# Designing a nanobody against the Obg OCT domain

The target is the OCT domain of the GTPase Obg from Mesoplasma florum: RLEEDEEDIQIINKGNGRWEVAGDTIYKIYQKFPITTDDNLLLFNEKLKKSGVYDMLRERGVGAGDIVKVFEYELEWMD

The starting nanobody, numbered sequentially along its chain, is: QVQLQESGGGLVQAGGSLRLSCAGSGRTSSIVVMAWFRQAPGKEREFVSSIRTSDDSTVYRDSVKGRFTIARDNAANAVYLQMNSLKPEDTAVYYCAAQSRSILNPYWGQGTQVTVSS

The two are predicted to dock like this:
């Protein structure tokens, strides 16, 4: 169906180069790849990219050195 | 910054073997995982294998288990992928990736072509 629900992804621009990424889609990825272990971090980030989060951040103006919060983790964006 | 450079790709007959290498340079001390991904024409990039830098524990996509082996140099700046029993469906550009604990997006190499002929 063309109108199948899109993934629930929330990008919040907190200003001053700080961003938050949340939503049900992000939570489901976390449940499968909890980022409490280092090897899951890479897989989590690849799934995050595939879900469109990176494209959404770029569309909204993320820049190198900005901080992106995903759950309790604050990670630097690099181009 | 971390720079990754792959080598070792090429053309090989089905059933053959190749060994890919990925050399890392720059500020590698924050790297916690090194990995191989691959992308076939018209398909999305997919995970192949990873190795954790703290203890060398490994993960493999199911379709390559028993055929591919990931390993890391004791000096910690290089990762290798030994690919045995290659099949035509293994044909792809193979990318090396490195994940920092402090940087959201992983570092990527430019890729090396692997072509498996039937």

All structures and binding effects here are computed predictions that only experiments could confirm.

## Step 1

What does Q99T/R101S do in the nanobody's CDR3?

It scores below the parent sequence, meaning the best design so far. Gln99 lies against the target's Leu41 and Leu42 and hydrogen-bonds to Asn45, while Arg101 forms a salt bridge with the target's Asp38. The variant cannot be placed reliably, perhaps because its shorter, neutral side chains cannot reach these partners.

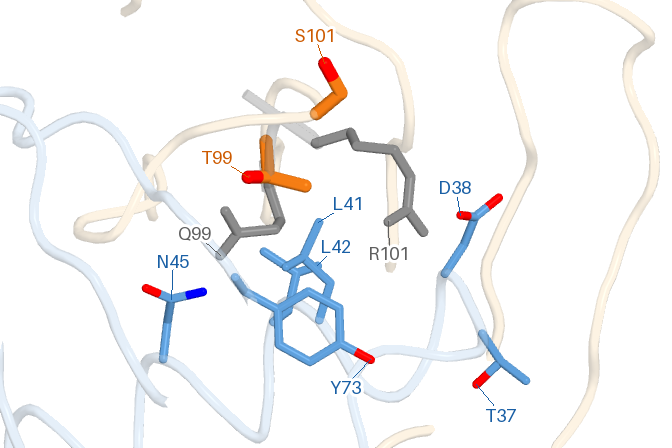
Q99T/R101S near the target's Asp38, Leu41, Leu42 and Asn45, with old side chains gray, new ones orange and target residues blue. The close-ups each come from a single predicted structure, whose polar contacts are dashed; only those that persist from model to model count as bonds in the text.

## Step 2

How does CDR3 respond to S102P/P106L?

Predicted affinity decreases. Ser102 makes a backbone hydrogen bond with the target's Glu76, and Pro106 rests on the target's Leu42. No dependable pose emerges for the variant. Proline lacks a backbone NH, and moving it could reshape the loop, but neither replacement is tested alone.

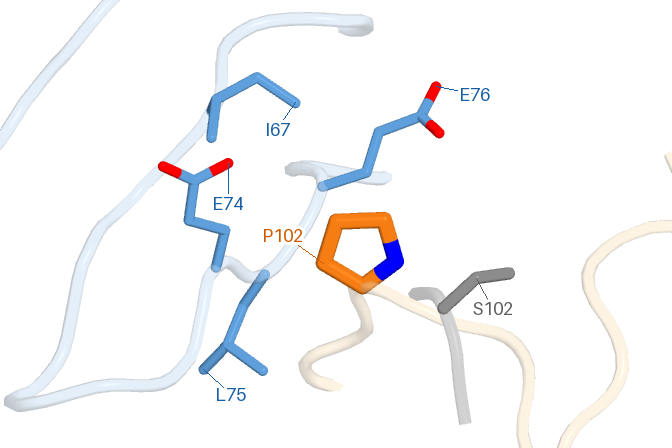
S102P beside the target's Glu74, Leu75 and Glu76.

## Step 3

What follows from R52H in CDR2?

This replacement is predicted to weaken binding. Arg52 leans on the target's Asp38 and forms a salt bridge with Asp39. Histidine is shorter and mostly uncharged, so it probably suits this acidic loop less well, although its position is unresolved.

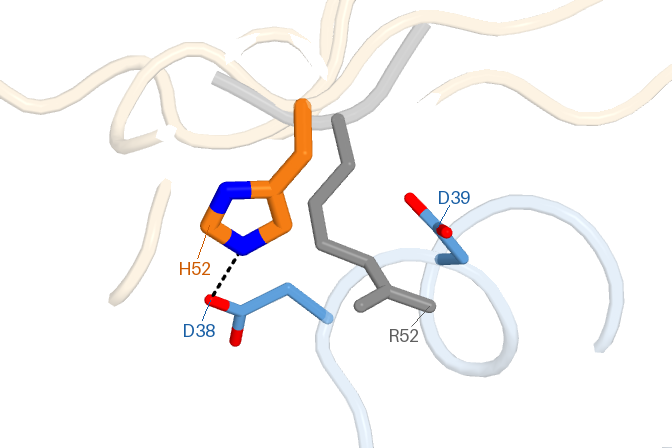
R52H beside the target's Asp38 and Asp39.

## Step 4

What happens with A35Y/V59A, in CDR1 and CDR2?

The pair is inferior by the score. Ala35 only grazes the target's Leu42, as Val59 does the target's Asp39. Tyrosine may be too bulky here, but such faint contacts and an uncertain variant pose leave the cause open.

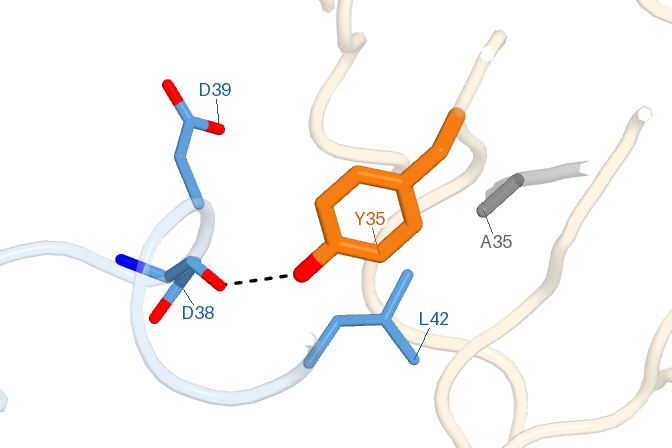
A35Y near the target's Asp38, Asp39 and Leu42.

## Step 5

How does V32H/N105Y, spanning CDR1 and CDR3, compare?

It scores below the parent sequence. Val32 touches the target's Asp38, while Asn105 sits against the target's Tyr54 and Met78 and hydrogen-bonds to the latter's backbone. Either larger ring might disturb the fit, and the variant yields no trustworthy pose to distinguish them.

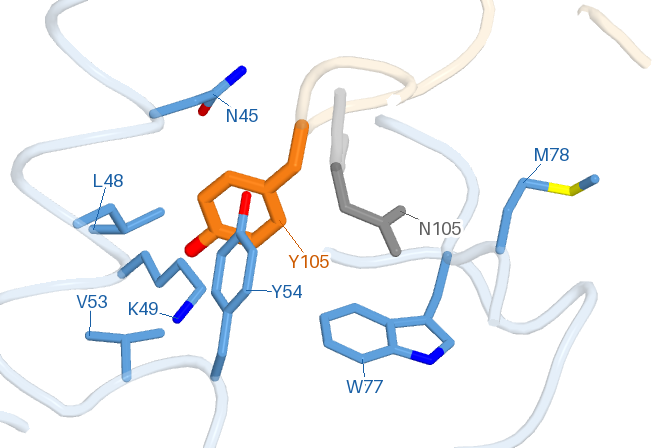
N105Y overlaid on the parent pose, near the target's Tyr54, Trp77 and Met78.

## Step 6

What is the effect of Q99P/L104N in CDR3?

Predicted affinity decreases. Leu104 fills a hydrophobic pocket formed by the target's Tyr54, Val68, Leu75 and Trp77, and its backbone bonds to Asn45 and Glu76. Polar asparagine is a poor chemical match there, and proline cannot reproduce Gln99's side-chain hydrogen bonding. Both explanations are inferences, since the variant's placement is unclear.

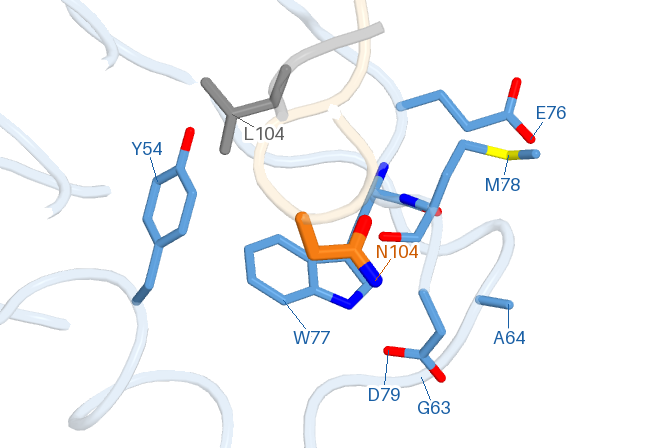
L104N overlaid on the parent pose, near the target's Tyr54, Glu76 and Trp77.

## Step 7

What comes of V33N/L104F, in CDR1 and CDR3?

The pair scores about level with the parent sequence, which is retained. Phe104 keeps all of leucine's contacts. Asn33 still touches the target's Leu42 but exchanges packing on Asp38 for hydrogen bonds to the backbone of Asp38 and Asp39. The nanobody's Asn105 loses contact with the target's Tyr54, so gains and losses may cancel.

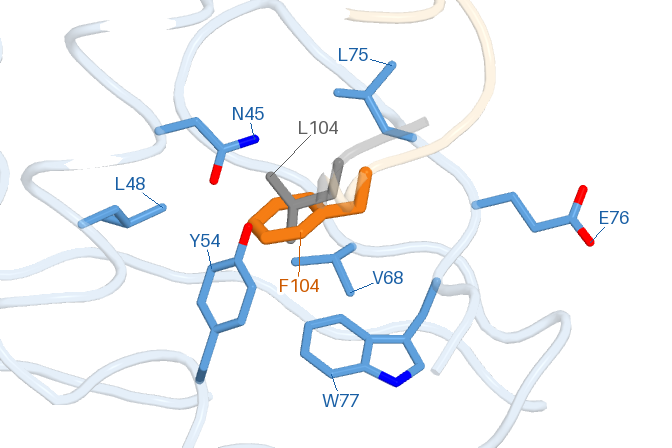
L104F among the target's Tyr54, Val68, Leu75 and Trp77.

## Step 8

How does CDR3 fare with I103K/L104Y?

The combination is predicted to weaken binding, and its pose is uncertain. Ile103 lies on the target's Glu76 and Met78, next to the pocket holding the nanobody's Leu104. Adding a charge and a hydroxyl around this oily site may be costly, though their separate effects are unknown.

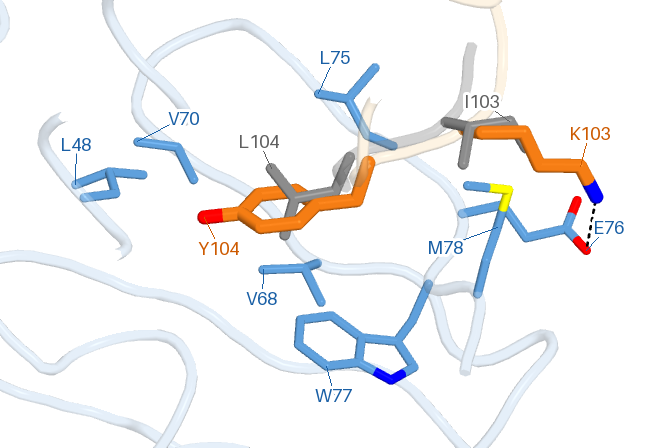
I103K/L104Y near the target's Val68, Leu75, Glu76, Trp77 and Met78.

## Step 9

What does N105Y do by itself?

It is inferior by the score, so this replacement alone could account for the direction of step 5. No reliable pose is found. Asparagine's compact amide probably suits the hydrogen bond to the target's Met78 backbone better than a long aromatic side chain does.

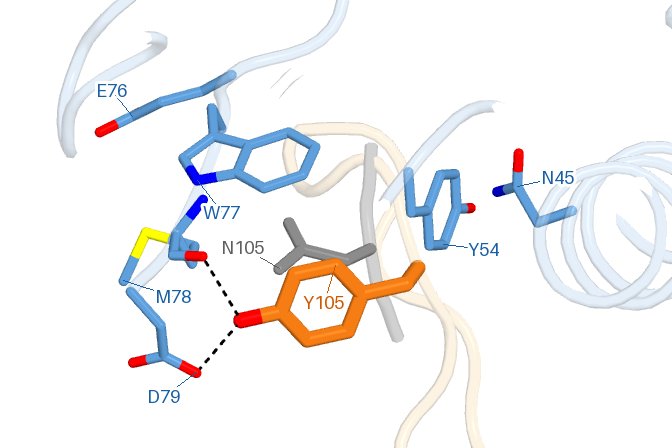
N105Y near the target's Tyr54, Trp77 and Met78.

## Step 10

What results from S100A/L104F in CDR3?

Predicted affinity increases, and this becomes the parent sequence. Like the serine, Ala100 only brushes the target's Leu41, now also grazing Met78. The larger change is a shift of the loop. Phe104 keeps the target's Tyr54, Trp77 and Asn45 as partners and adds Leu48, Lys49 and Val53. The nanobody's Ile103 takes over packing on the target's Val68 and Leu75 and backbone bonding with Glu76.

Arg101 also reaches the target's Leu75, while framework Arg45 loses its bonds to the target's Glu46 and Lys50. Fuller hydrophobic coverage plausibly explains the gain, but Phe104 shows no such shift in step 7, so it cannot take sole credit.

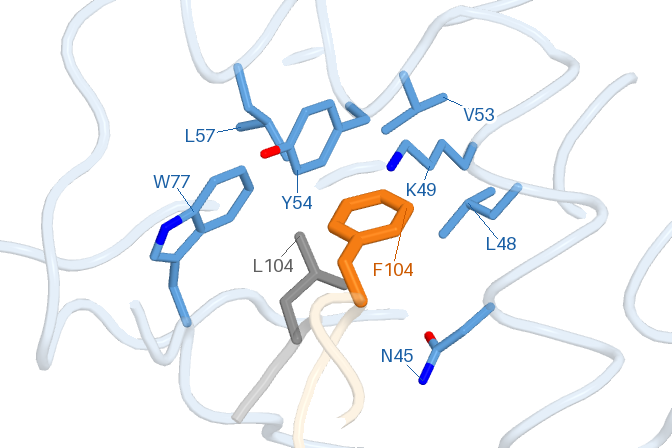
L104F near the target's Leu48, Lys49, Val53, Tyr54 and Trp77, with the earlier nanobody overlaid on the variant's pose.

## Step 11

How does I103S affect this loop?

Predicted affinity is essentially unchanged, and the parent sequence stays. Ile103 packs against the target's Leu48, Val68, Leu75 and Trp77, whereas Ser103 touches only Met78. The nanobody's Ser102 resumes backbone pairing with the target's Glu76, and framework Phe37 gains contact with the target's Glu46. Rearrangement may compensate, but the contacts do not fully explain this tolerance.

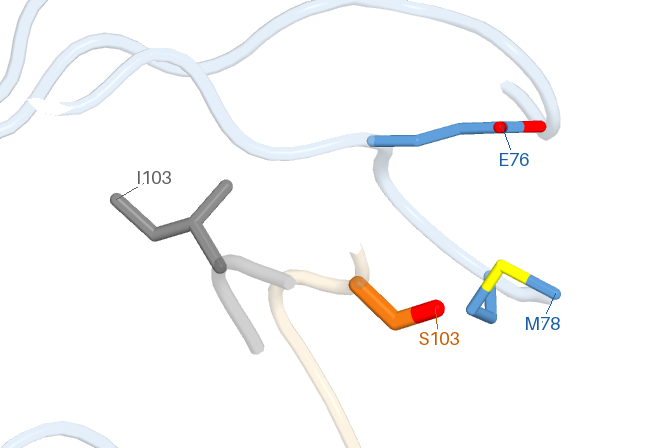
I103S near the target's Glu76 and Met78, with the earlier nanobody overlaid on the variant's pose.

## Step 12

What happens with R52N/R101I, in CDR2 and CDR3?

The variant scores far below the parent sequence and has no credible pose. Arg52 pairs with the target's Asp39 and hydrogen-bonds to Thr37. Arg101 pairs with the target's Asp38 and lies along Leu41 and Leu75. Removing both positive charges probably leaves the acidic loop without its main partners.

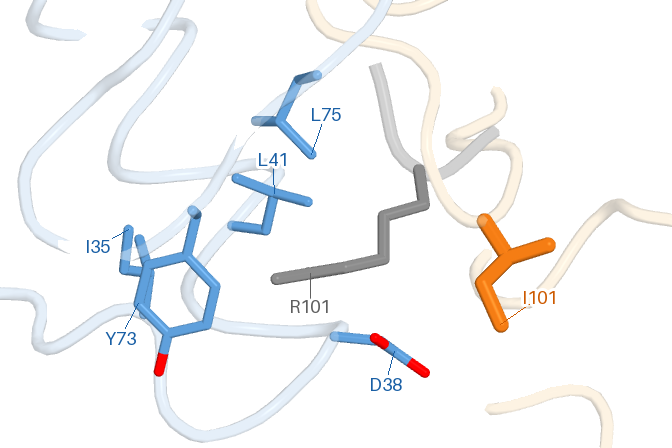
R101I near the target's Asp38, Leu41 and Leu75.

## Step 13

What does S102T do in CDR3?

It is superior by the score and is carried forward. Like serine, Thr102 bonds through its backbone to the target's Asn45 and rests on Met78. Elsewhere, Phe37 gains contact with the target's Leu43, and Arg52 loses its packing on the target's Asp39. Threonine's branching may steady the loop, but the contacts offer no clear cause.

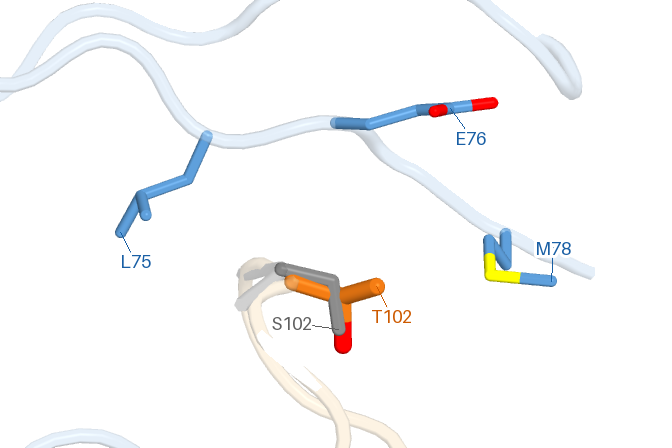
S102T near the target's Leu75, Glu76 and Met78.

## Step 14

How does V32I in CDR1 compare?

Predicted affinity decreases. Both side chains touch the target's Asp38, and the nanobody's Phe104 even gains contact with the target's Leu57. The contacts do not explain the decline, which shows that an extra contact need not improve a design.

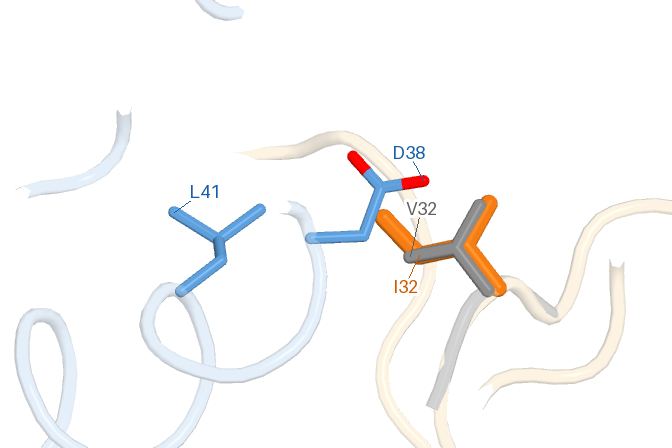
V32I beside the target's Asp38 and Leu41.

## Step 15

What follows from D55G/S57T in CDR2?

The pair is predicted to strengthen binding and becomes the parent sequence. Neither original residue steadily touches the target, nor does Gly55. Thr57 now lies against the target's Asp39, and Arg52 regains its packing there, while Phe37 releases the target's Leu43. Threonine's added methyl may help, as may removing a negative charge near an acidic loop.

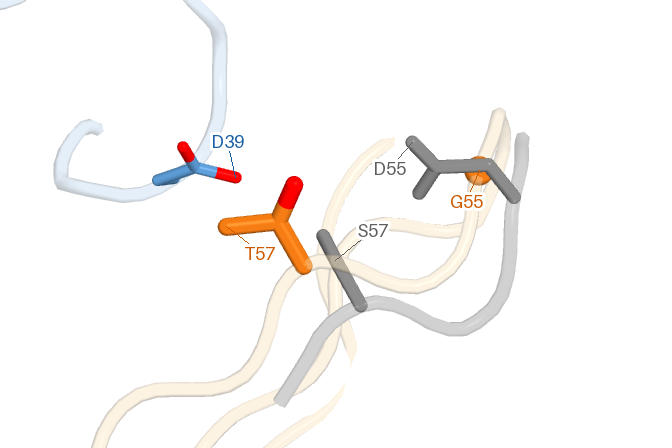
D55G/S57T with the target's Asp39.

## Step 16

What is the effect of N105K in CDR3?

Predicted affinity decreases sharply, and the variant cannot be positioned with confidence. Asn105 hydrogen-bonds to the backbone of the target's Met78. Lysine, like tyrosine earlier, is longer and lacks the amide, suggesting that this site depends on a compact, well-placed polar group.

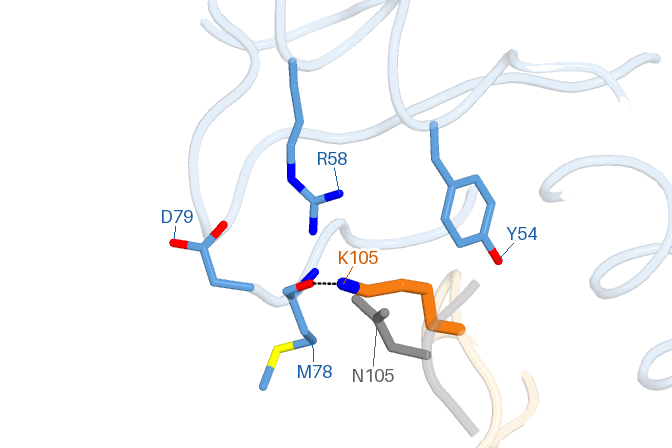
N105K near the target's Tyr54, Arg58, Met78 and Asp79.

## Step 17

How does R52Y/F104K, spanning CDR2 and CDR3, fare?

It is far inferior by the score, with no reliable pose. Tyrosine cannot form Arg52's salt bridge with the target's Asp39. Lysine puts a charge where Phe104 meets the target's Leu48, Val53, Tyr54 and Trp77, beside the already positive Lys49. Either mismatch could contribute.

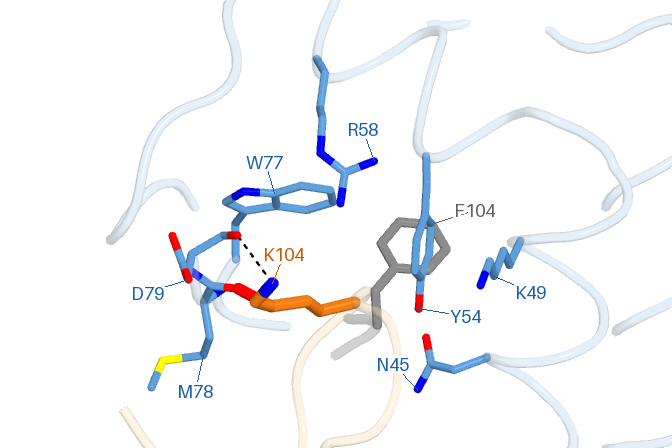
F104K near the target's Lys49, Tyr54 and Trp77.

## What the predictions favor

The best design is the one from step 15: QVQLQESGGGLVQAGGSLRLSCAGSGRTSSIVVMAWFRQAPGKEREFVSSIRTSGDTTVYRDSVKGRFTIARDNAANAVYLQMNSLKPEDTAVYYCAAQARTIFNPYWGQGTQVTVSS

It carries D55G/S57T/S100A/S102T/L104F and scores far above the starting nanobody, with a moderately confident predicted interface.

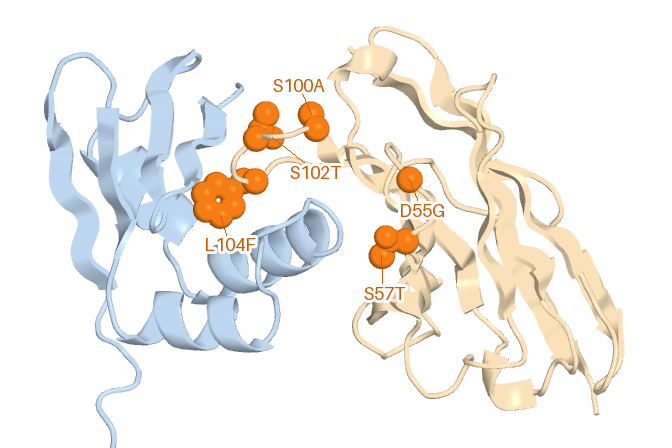
The final complex, with the target pale blue, the nanobody pale orange and side chains that differ from the start as orange spheres.

At the target's acidic Asp38 and Asp39, the predictions favor arginines at nanobody positions 52 and 101, supported by Val32, Val33 and Thr57. For the hydrophobic patch around the target's Leu48, Tyr54, Val68, Leu75 and Trp77, they favor Phe104 alongside Ala100 and Thr102. Ile103 packs there too, although serine is tolerated.

The amides of Gln99 and Asn105 hydrogen-bond to the target's Asn45 and Met78 backbone, respectively, while the CDR3 backbone bonds to Asn45 and Glu76. Framework Phe37 and Phe47 cover the target's Leu42 and Leu43, and framework Glu44 and Arg45 pair with its Lys50 and Glu46.

The predictions argue against replacing Arg52, lengthening Asn105 or enlarging Val32. On weaker evidence from paired replacements, they also discourage removing Arg101 or Gln99, adding prolines to CDR3, and placing polar or charged side chains at position 104.